Fitting a minibinder to an Acinetobacter Ig-like protein

The target, an Ig-like domain-containing protein from Acinetobacter, possibly shown only in part: MLNEDGSQITGTGEPGSTIEVKDQDGNVIGTAEVGEDGNYVVELSPAQNSGEDLTVNATDKAGNVSPDVSVSTPDTTAPDAPTAVLNEDGSQITGTGEPGSSIEVKDQDGNVIGTAEVGEDGNYVVELSPAQNSGEDLTVNATDKAGNVSPDVIISTPDTTAPDAPTAVLNEDGSQITVHR

The starting binder, 94 residues long: SREEVERRLREVGEKILREPGKNFDENLDEFSRLLEERARYPGAQRFFYRLREFLLEKVNEEMKKAKGEREARALRRALGAMLERIQATIRANR

This is the structural model for those sequences.
Amino acid sequence: MLNEDGSQITGTGEPGSTIEVKDQDGNVIGTAEVGEDGNYVVELSPAQNSGEDLTVNATDKAGNVSPDVSVSTPDTTAPDAPTAVLNEDGSQITGTGEPGSSIEVKDQDGNVIGTAEVGEDGNYVVELSPAQNSGEDLTVNATDKAGNVSPDVIISTPDTTAPDAPTAVLNEDGSQITVHR
Amino acid sequence: SREEVERRLREVGEKILREPGKNFDENLDEFSRLLEERARYPGAQRFFYRLREFLLEKVNEEMKKAKGEREARALRRALGAMLERIQATIRANR
Repeated sequence: MLNEDGSQITGTGEPGSTIEVKDQDGNVIGTAEVGEDGNYVVELSPAQNSGEDLTVNATDKAGNVSPDVSVSTPDTTAPDAPTAVLNEDGSQITGTGEPGSSIEVKDQDGNVIGTAEVGEDGNYVVELSPAQNSGEDLTVNATDKAGNVSPDVIISTPDTTAPDAPTAVLNEDGSQITVHR
Repeated sequence: SREEVERRLREVGEKILREPGKNFDENLDEFSRLLEERARYPGAQRFFYRLREFLLEKVNEEMKKAKGEREARALRRALGAMLERIQATIRANR
């Protein structure tokens, strides 16, 4: 049984047996001997917190190896920040991220204004209704299946309000239009 | 010219996404320099929005070729770096 931070596996077995824990690459990352009470504790160095499965088996004093047992590790690493592209009118964010993660889009006040899940192809789409076109920034992040939150990505929204008309003033002799400085 | 800078921006962006591990820092610096050059011409903000859409389209083309999650992550990180540089240029020229 793996503990919450992925640093120890505990369990029971035949007293005097040797416990071996392997990562997905087959590397031995921890060993222990089963005590006289039938309990063991395997320290894992480094801690196993990436969501990868580990393999545990026991070898008795005669050299007989038990069947493997798979143990799931917690995923406590933050995902990479998602990519995010806001369309020209501010109505949609598209981008990429870790498959299966959840995307949150927030306004400058911290309100969640859109969400999506990243598909198996790594793509996501967030519809923004109303369109975000005031020139204010939005914040995008991803939360993986384990609840780890990525760094924020900041996106500028377009400002699609019409600019004020330029100021035009004739020169004092009426010969040229001067745009206000 | 503005058209030449825009063409070079698209070309460097595609180059980064085709080979994200090759000369990445140098190519990203060139991309950033071209962004600053483009910002000196009118209409930069609209072009930068369209450039981001173009890069997202191109990364998706490269994603179809990726052999696994490691390559997919490299593509996402390369796109993210370019988008961050575009965002910084937009903010500097508001």

The binder's third and fourth helices lie against target strands carrying Thr83, Val85, Thr94, Asn123 and Ser156, with the acidic Asp80, Glu88 and Asp137 around them. Every structure and binding outcome here is computed, not measured.

Q: Binder Arg91 forms a salt bridge with target Asp137, and binder Arg94 hydrogen-bonds to target Ser156 and the Gly135 backbone. Is Arg91Trp/Arg94Met predicted to lose affinity?

A: Yes, and no reliable pose emerges. Removing positive charge near Asp137 may be the cost, though the mutations cannot be judged separately.

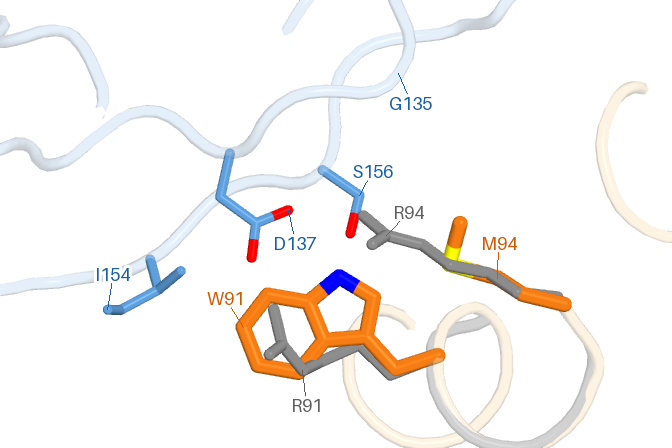
Arg91Trp/Arg94Met laid onto the earlier pose near target Gly135, Asp137 and Ser156, with old side chains gray, new ones orange and target residues blue. Each close-up shows one of several predicted models, with close polar atoms joined by dashes; the text goes by what most predictions agree on, which may be fewer bonds.

Q: Binder Glu53, in helix 3, grazes target Val85, Asn87 and Glu88. Is Glu53Val expected to bind worse?

A: Yes, worse, with its placement uncertain. Valine branches near the backbone and may suit this helix and its partly polar surroundings less well.

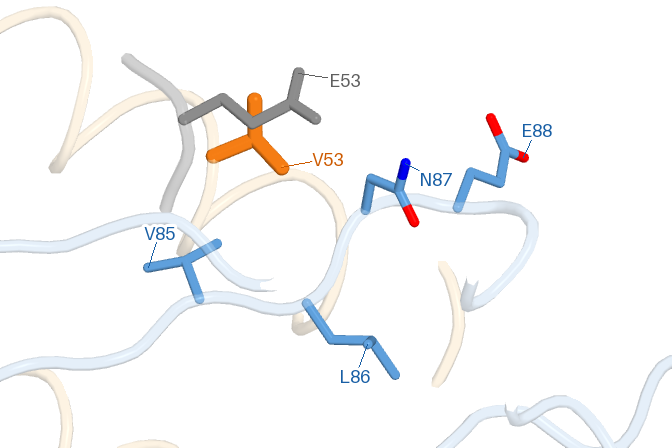
Glu53Val beside target Val85, Asn87 and Glu88.

Q: Binder Glu36 and Arg38, in helix 2, make no lasting target contact. How does Glu36Arg/Arg38Glu stack up against the starting design on predicted binding?

A: Far ahead, and it becomes the running best. Neither new residue engages the target, and binder Gln87 stops packing against target Ser156, so the contacts do not explain the gain. The swapped charges might steady the binder's own fold.

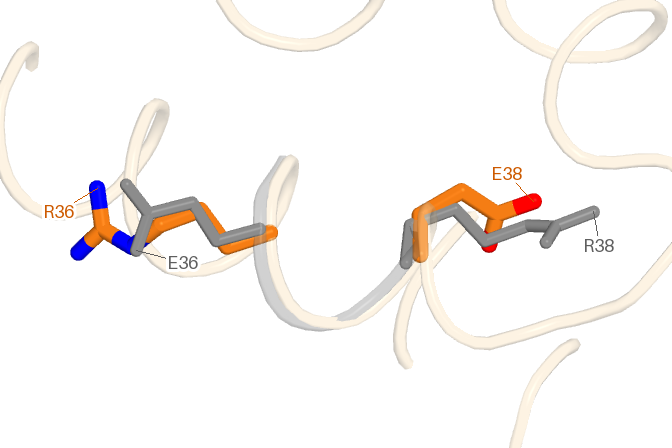
Glu36Arg/Arg38Glu, with no target residue close enough to draw.

Q: Binder Glu69, in helix 4, only brushes target Pro99. Does Glu69Ala hurt or help predicted binding?

A: It hurts greatly, leaving no dependable pose. So faint a contact hardly accounts for that.

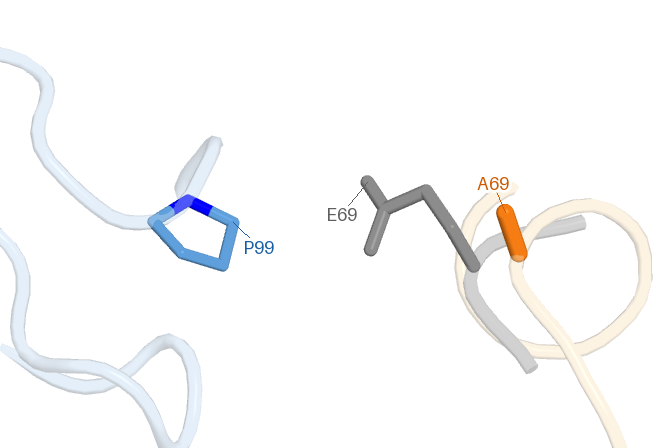
Glu69Ala near target Pro99.

Q: Binder Leu56, in helix 3, rests on target Val85, Thr94 and Gly95. Does Leu56Val lose modelled affinity?

A: Yes, a great deal, and the complex is no longer well defined. Valine is probably too short to fill the space over Gly95, which has no side chain to meet it.

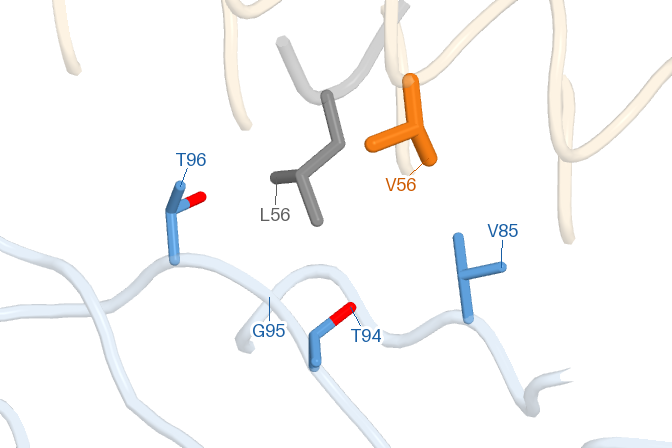
Leu56Val facing target Val85, Thr94 and Gly95.

Q: Is Glu69Gly, which removes the binder side chain that skims target Pro99, predicted to bind worse?

A: Yes, far worse, without a trustworthy pose. Glycine can loosen a helix, but helix-friendly alanine fares badly too, suggesting that the glutamate itself matters, perhaps within the binder.

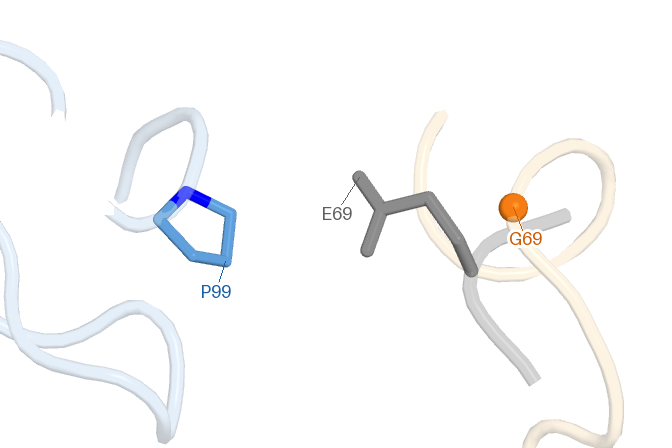
Glu69Gly near target Pro99.

Q: Binder Arg52, in helix 3, leans on target Val85, while binder Gly80, in helix 4, scarcely meets target Thr83. How does Arg52Ile/Gly80Leu compare with the running best on computed binding?

A: Far behind, with no settled pose. Leucine may crowd the target where glycine allows close approach, but isoleucine could also be responsible.

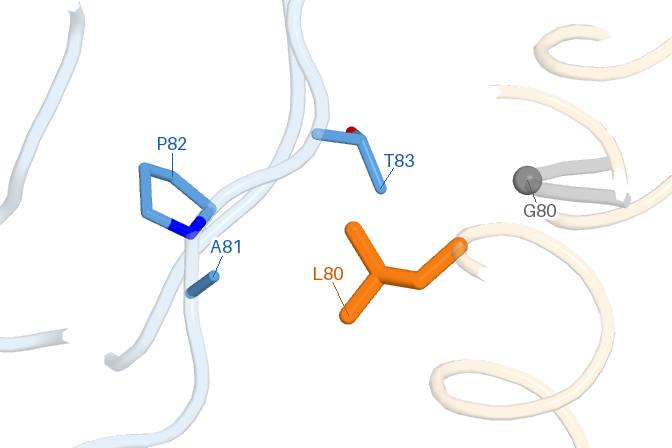
Gly80Leu beside target Ala81, Pro82 and Thr83.

Q: Does Leu56Arg, replacing the binder's leucine over target Val85, Thr94 and Gly95, hurt or help predicted binding?

A: It hurts severely, and the binder cannot be placed reliably. Arginine would likely bury a charge on a patch with no acidic partner.

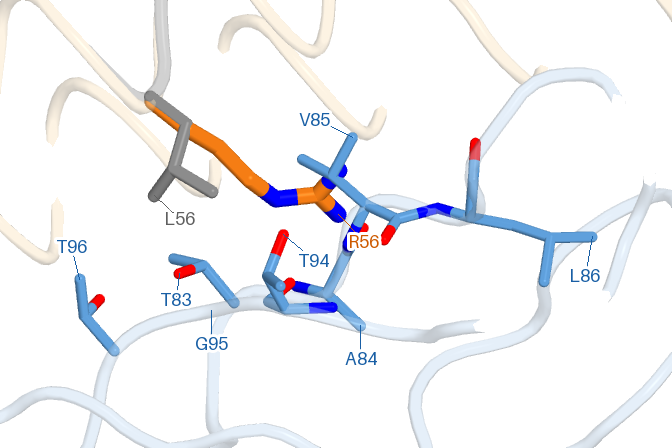
Leu56Arg laid onto the earlier pose, over target Val85, Thr94 and Gly95.

Q: Binder Asn60, in helix 3, hydrogen-bonds to target Asn123. Is Asn60Gln expected to lose affinity?

A: No, it gains predicted affinity and is carried forward. Gln60 keeps the hydrogen bond and also packs against Asn123, while binder Met63 settles onto target Gly122. The extra methylene seems to give the amide a more comfortable reach.

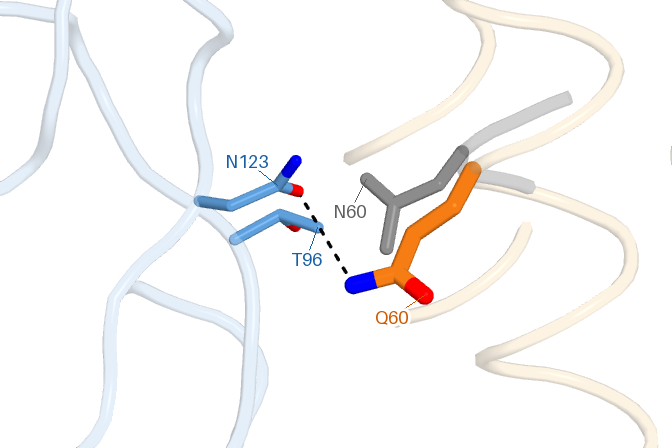
Asn60Gln beside target Thr96 and Asn123.

Q: Binder Arg52 lies against target Val85. Is Arg52Gly predicted to bind worse?

A: No, better, making it the new running best. Gly52 hardly reaches Val85, but binder Glu53 now packs there. Binder Arg50 gains a salt bridge to target Glu88, and binder Tyr49 a hydrogen bond to the target's Ser156 backbone, although binder Gln87 loses its bond to that serine's side chain. Shedding bulk may let helix 3 seat more snugly.

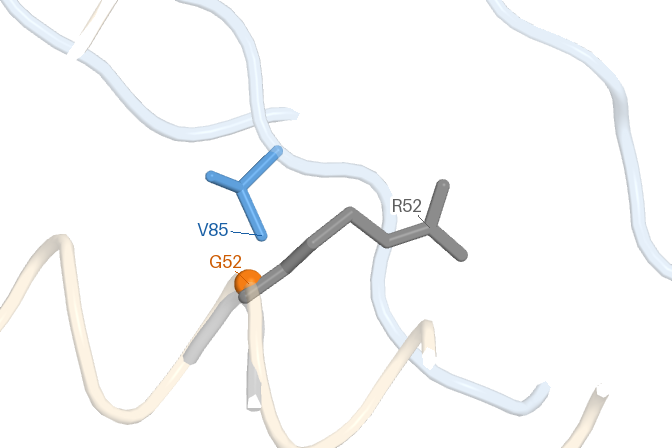
Arg52Gly beside target Val85.

Q: Binder Arg94, at the chain's end, now forms a salt bridge with target Asp137 and a hydrogen bond to the Gly135 backbone. How does Arg94Lys stack up on predicted binding?

A: Roughly level, so the running best keeps arginine. Lysine makes both interactions, suggesting that either long, positive side chain serves.

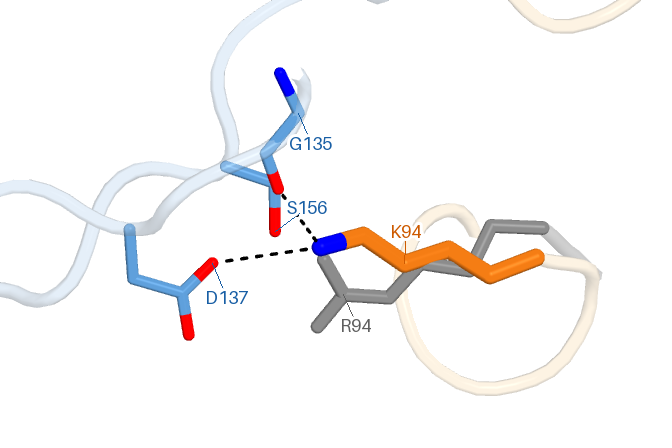
Arg94Lys near target Gly135, Asp137 and Ser156.

Q: Binder Arg77, in helix 4, packs against target Asp80 and pairs with its charge. Does Arg77Val hurt or help modelled binding?

A: It hurts. Valine makes only glancing contact with Asp80. Binder Arg73 takes up a salt bridge there, apparently without making good the loss.

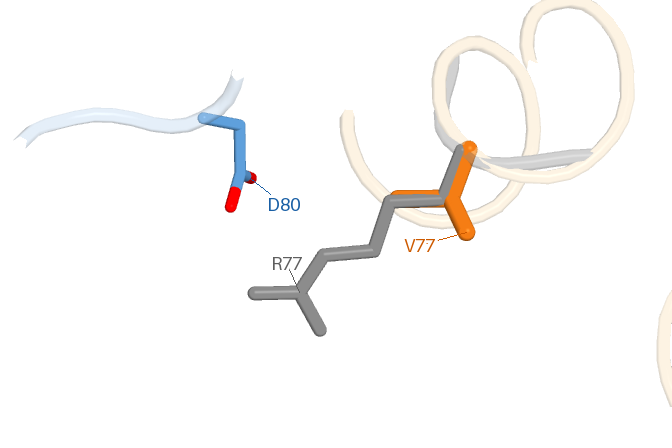
Arg77Val beside target Asp80.

Q: In binder helix 4, Arg76 lies across target Thr96 and Gly97, and Leu83 sits on target Thr83 and Val85. Is Arg76Leu/Leu83Met predicted to lose affinity?

A: Yes, heavily, and no credible pose remains. Shorter reach at position 76 or altered packing at 83 could be the cause; neither is tested alone.

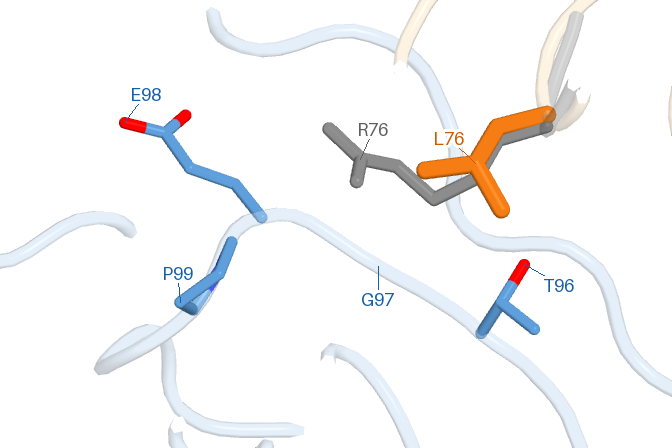
Arg76Leu laid onto the earlier pose, near target Thr96, Gly97 and Pro99.

Q: Binder Leu56 still covers target Val85, Thr94 and Gly95. Is Leu56Ile expected to bind worse?

A: Yes, worse. Isoleucine touches the same residues, but binder Gln60 loses its hydrogen bond to target Asn123, and binder Glu53 trades packing on Val85 for a hydrogen bond to the target's Glu88 backbone. With valine and arginine also behind, leucine's shape appears to matter alongside its hydrophobicity.

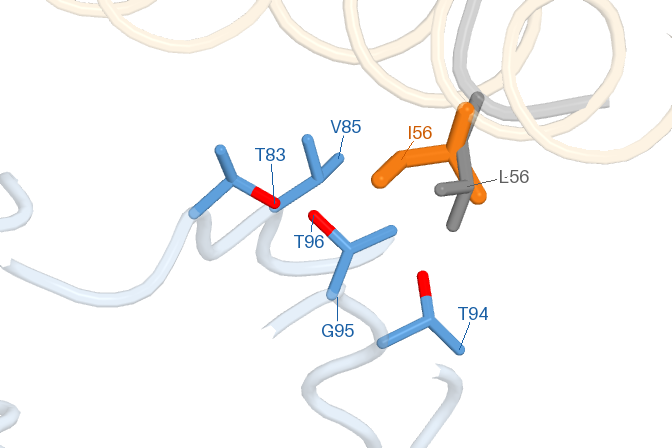
Leu56Ile over target Val85, Thr94 and Gly95.

Q: Binder Gln60 both packs against and hydrogen-bonds to target Asn123. How does Gln60Val compare with the running best on predicted binding?

A: Far behind. Valine barely reaches Asn123, and binder Arg94 loses its hydrogen bond to the target's Gly135 backbone. The position seems to need an amide, preferably the longer one.

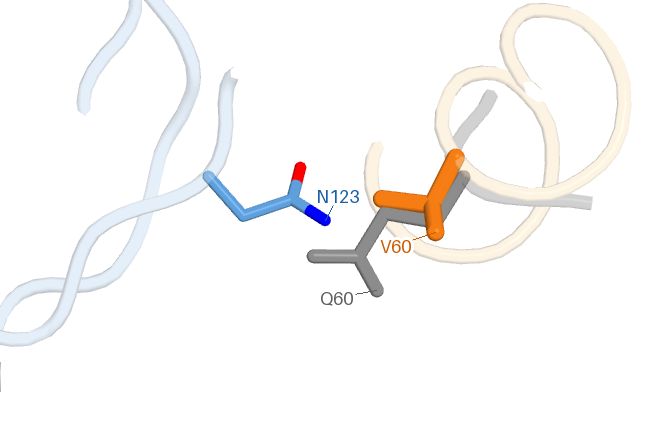
Gln60Val beside target Asn123.

The best design overall carries Glu36Arg/Arg38Glu/Arg52Gly/Asn60Gln and is predicted to bind far better than the start, with a confidently modelled interface.

Its sequence: SREEVERRLREVGEKILREPGKNFDENLDEFSRLLREEARYPGAQRFFYRLGEFLLEKVQEEMKKAKGEREARALRRALGAMLERIQATIRANR

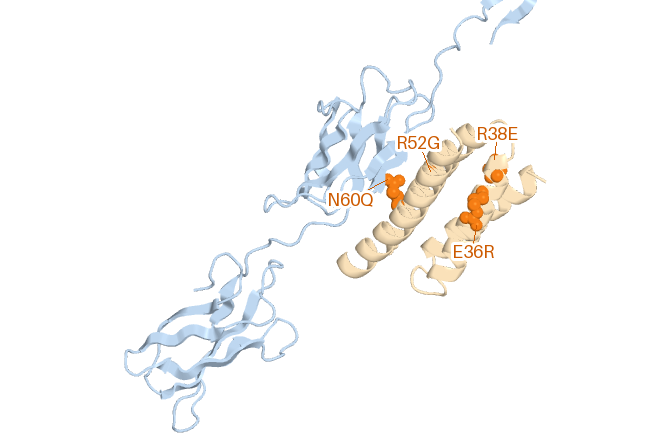
The final complex, target pale blue and binder pale orange, with side chains that differ from the start as orange spheres.

The predictions favor a binder that covers the target's Thr83, Val85, Thr94 and Gly95 with nonpolar side chains: leucine specifically at binder position 56, flanked by Leu79 and Leu83. Glycine is preferred to arginine at 52, and glutamine at 60 best meets target Asn123. Around this center, binder Arg46 and Arg50 pair with target Glu88, Arg77 with Asp80, and arginine or lysine at 94 with Asp137. Binder Tyr49 and Gln87 hydrogen-bond to the target's Ser156 backbone, and Arg76 lies over its Thr96 and Gly97.

The predictions also favor keeping binder Glu53, Glu69 and the Arg36/Glu38 pair, although contacts explain neither of the last two. They disfavor charge or branching near the backbone at 56, valine at 60, and nonpolar replacements for the arginines facing the target's aspartates.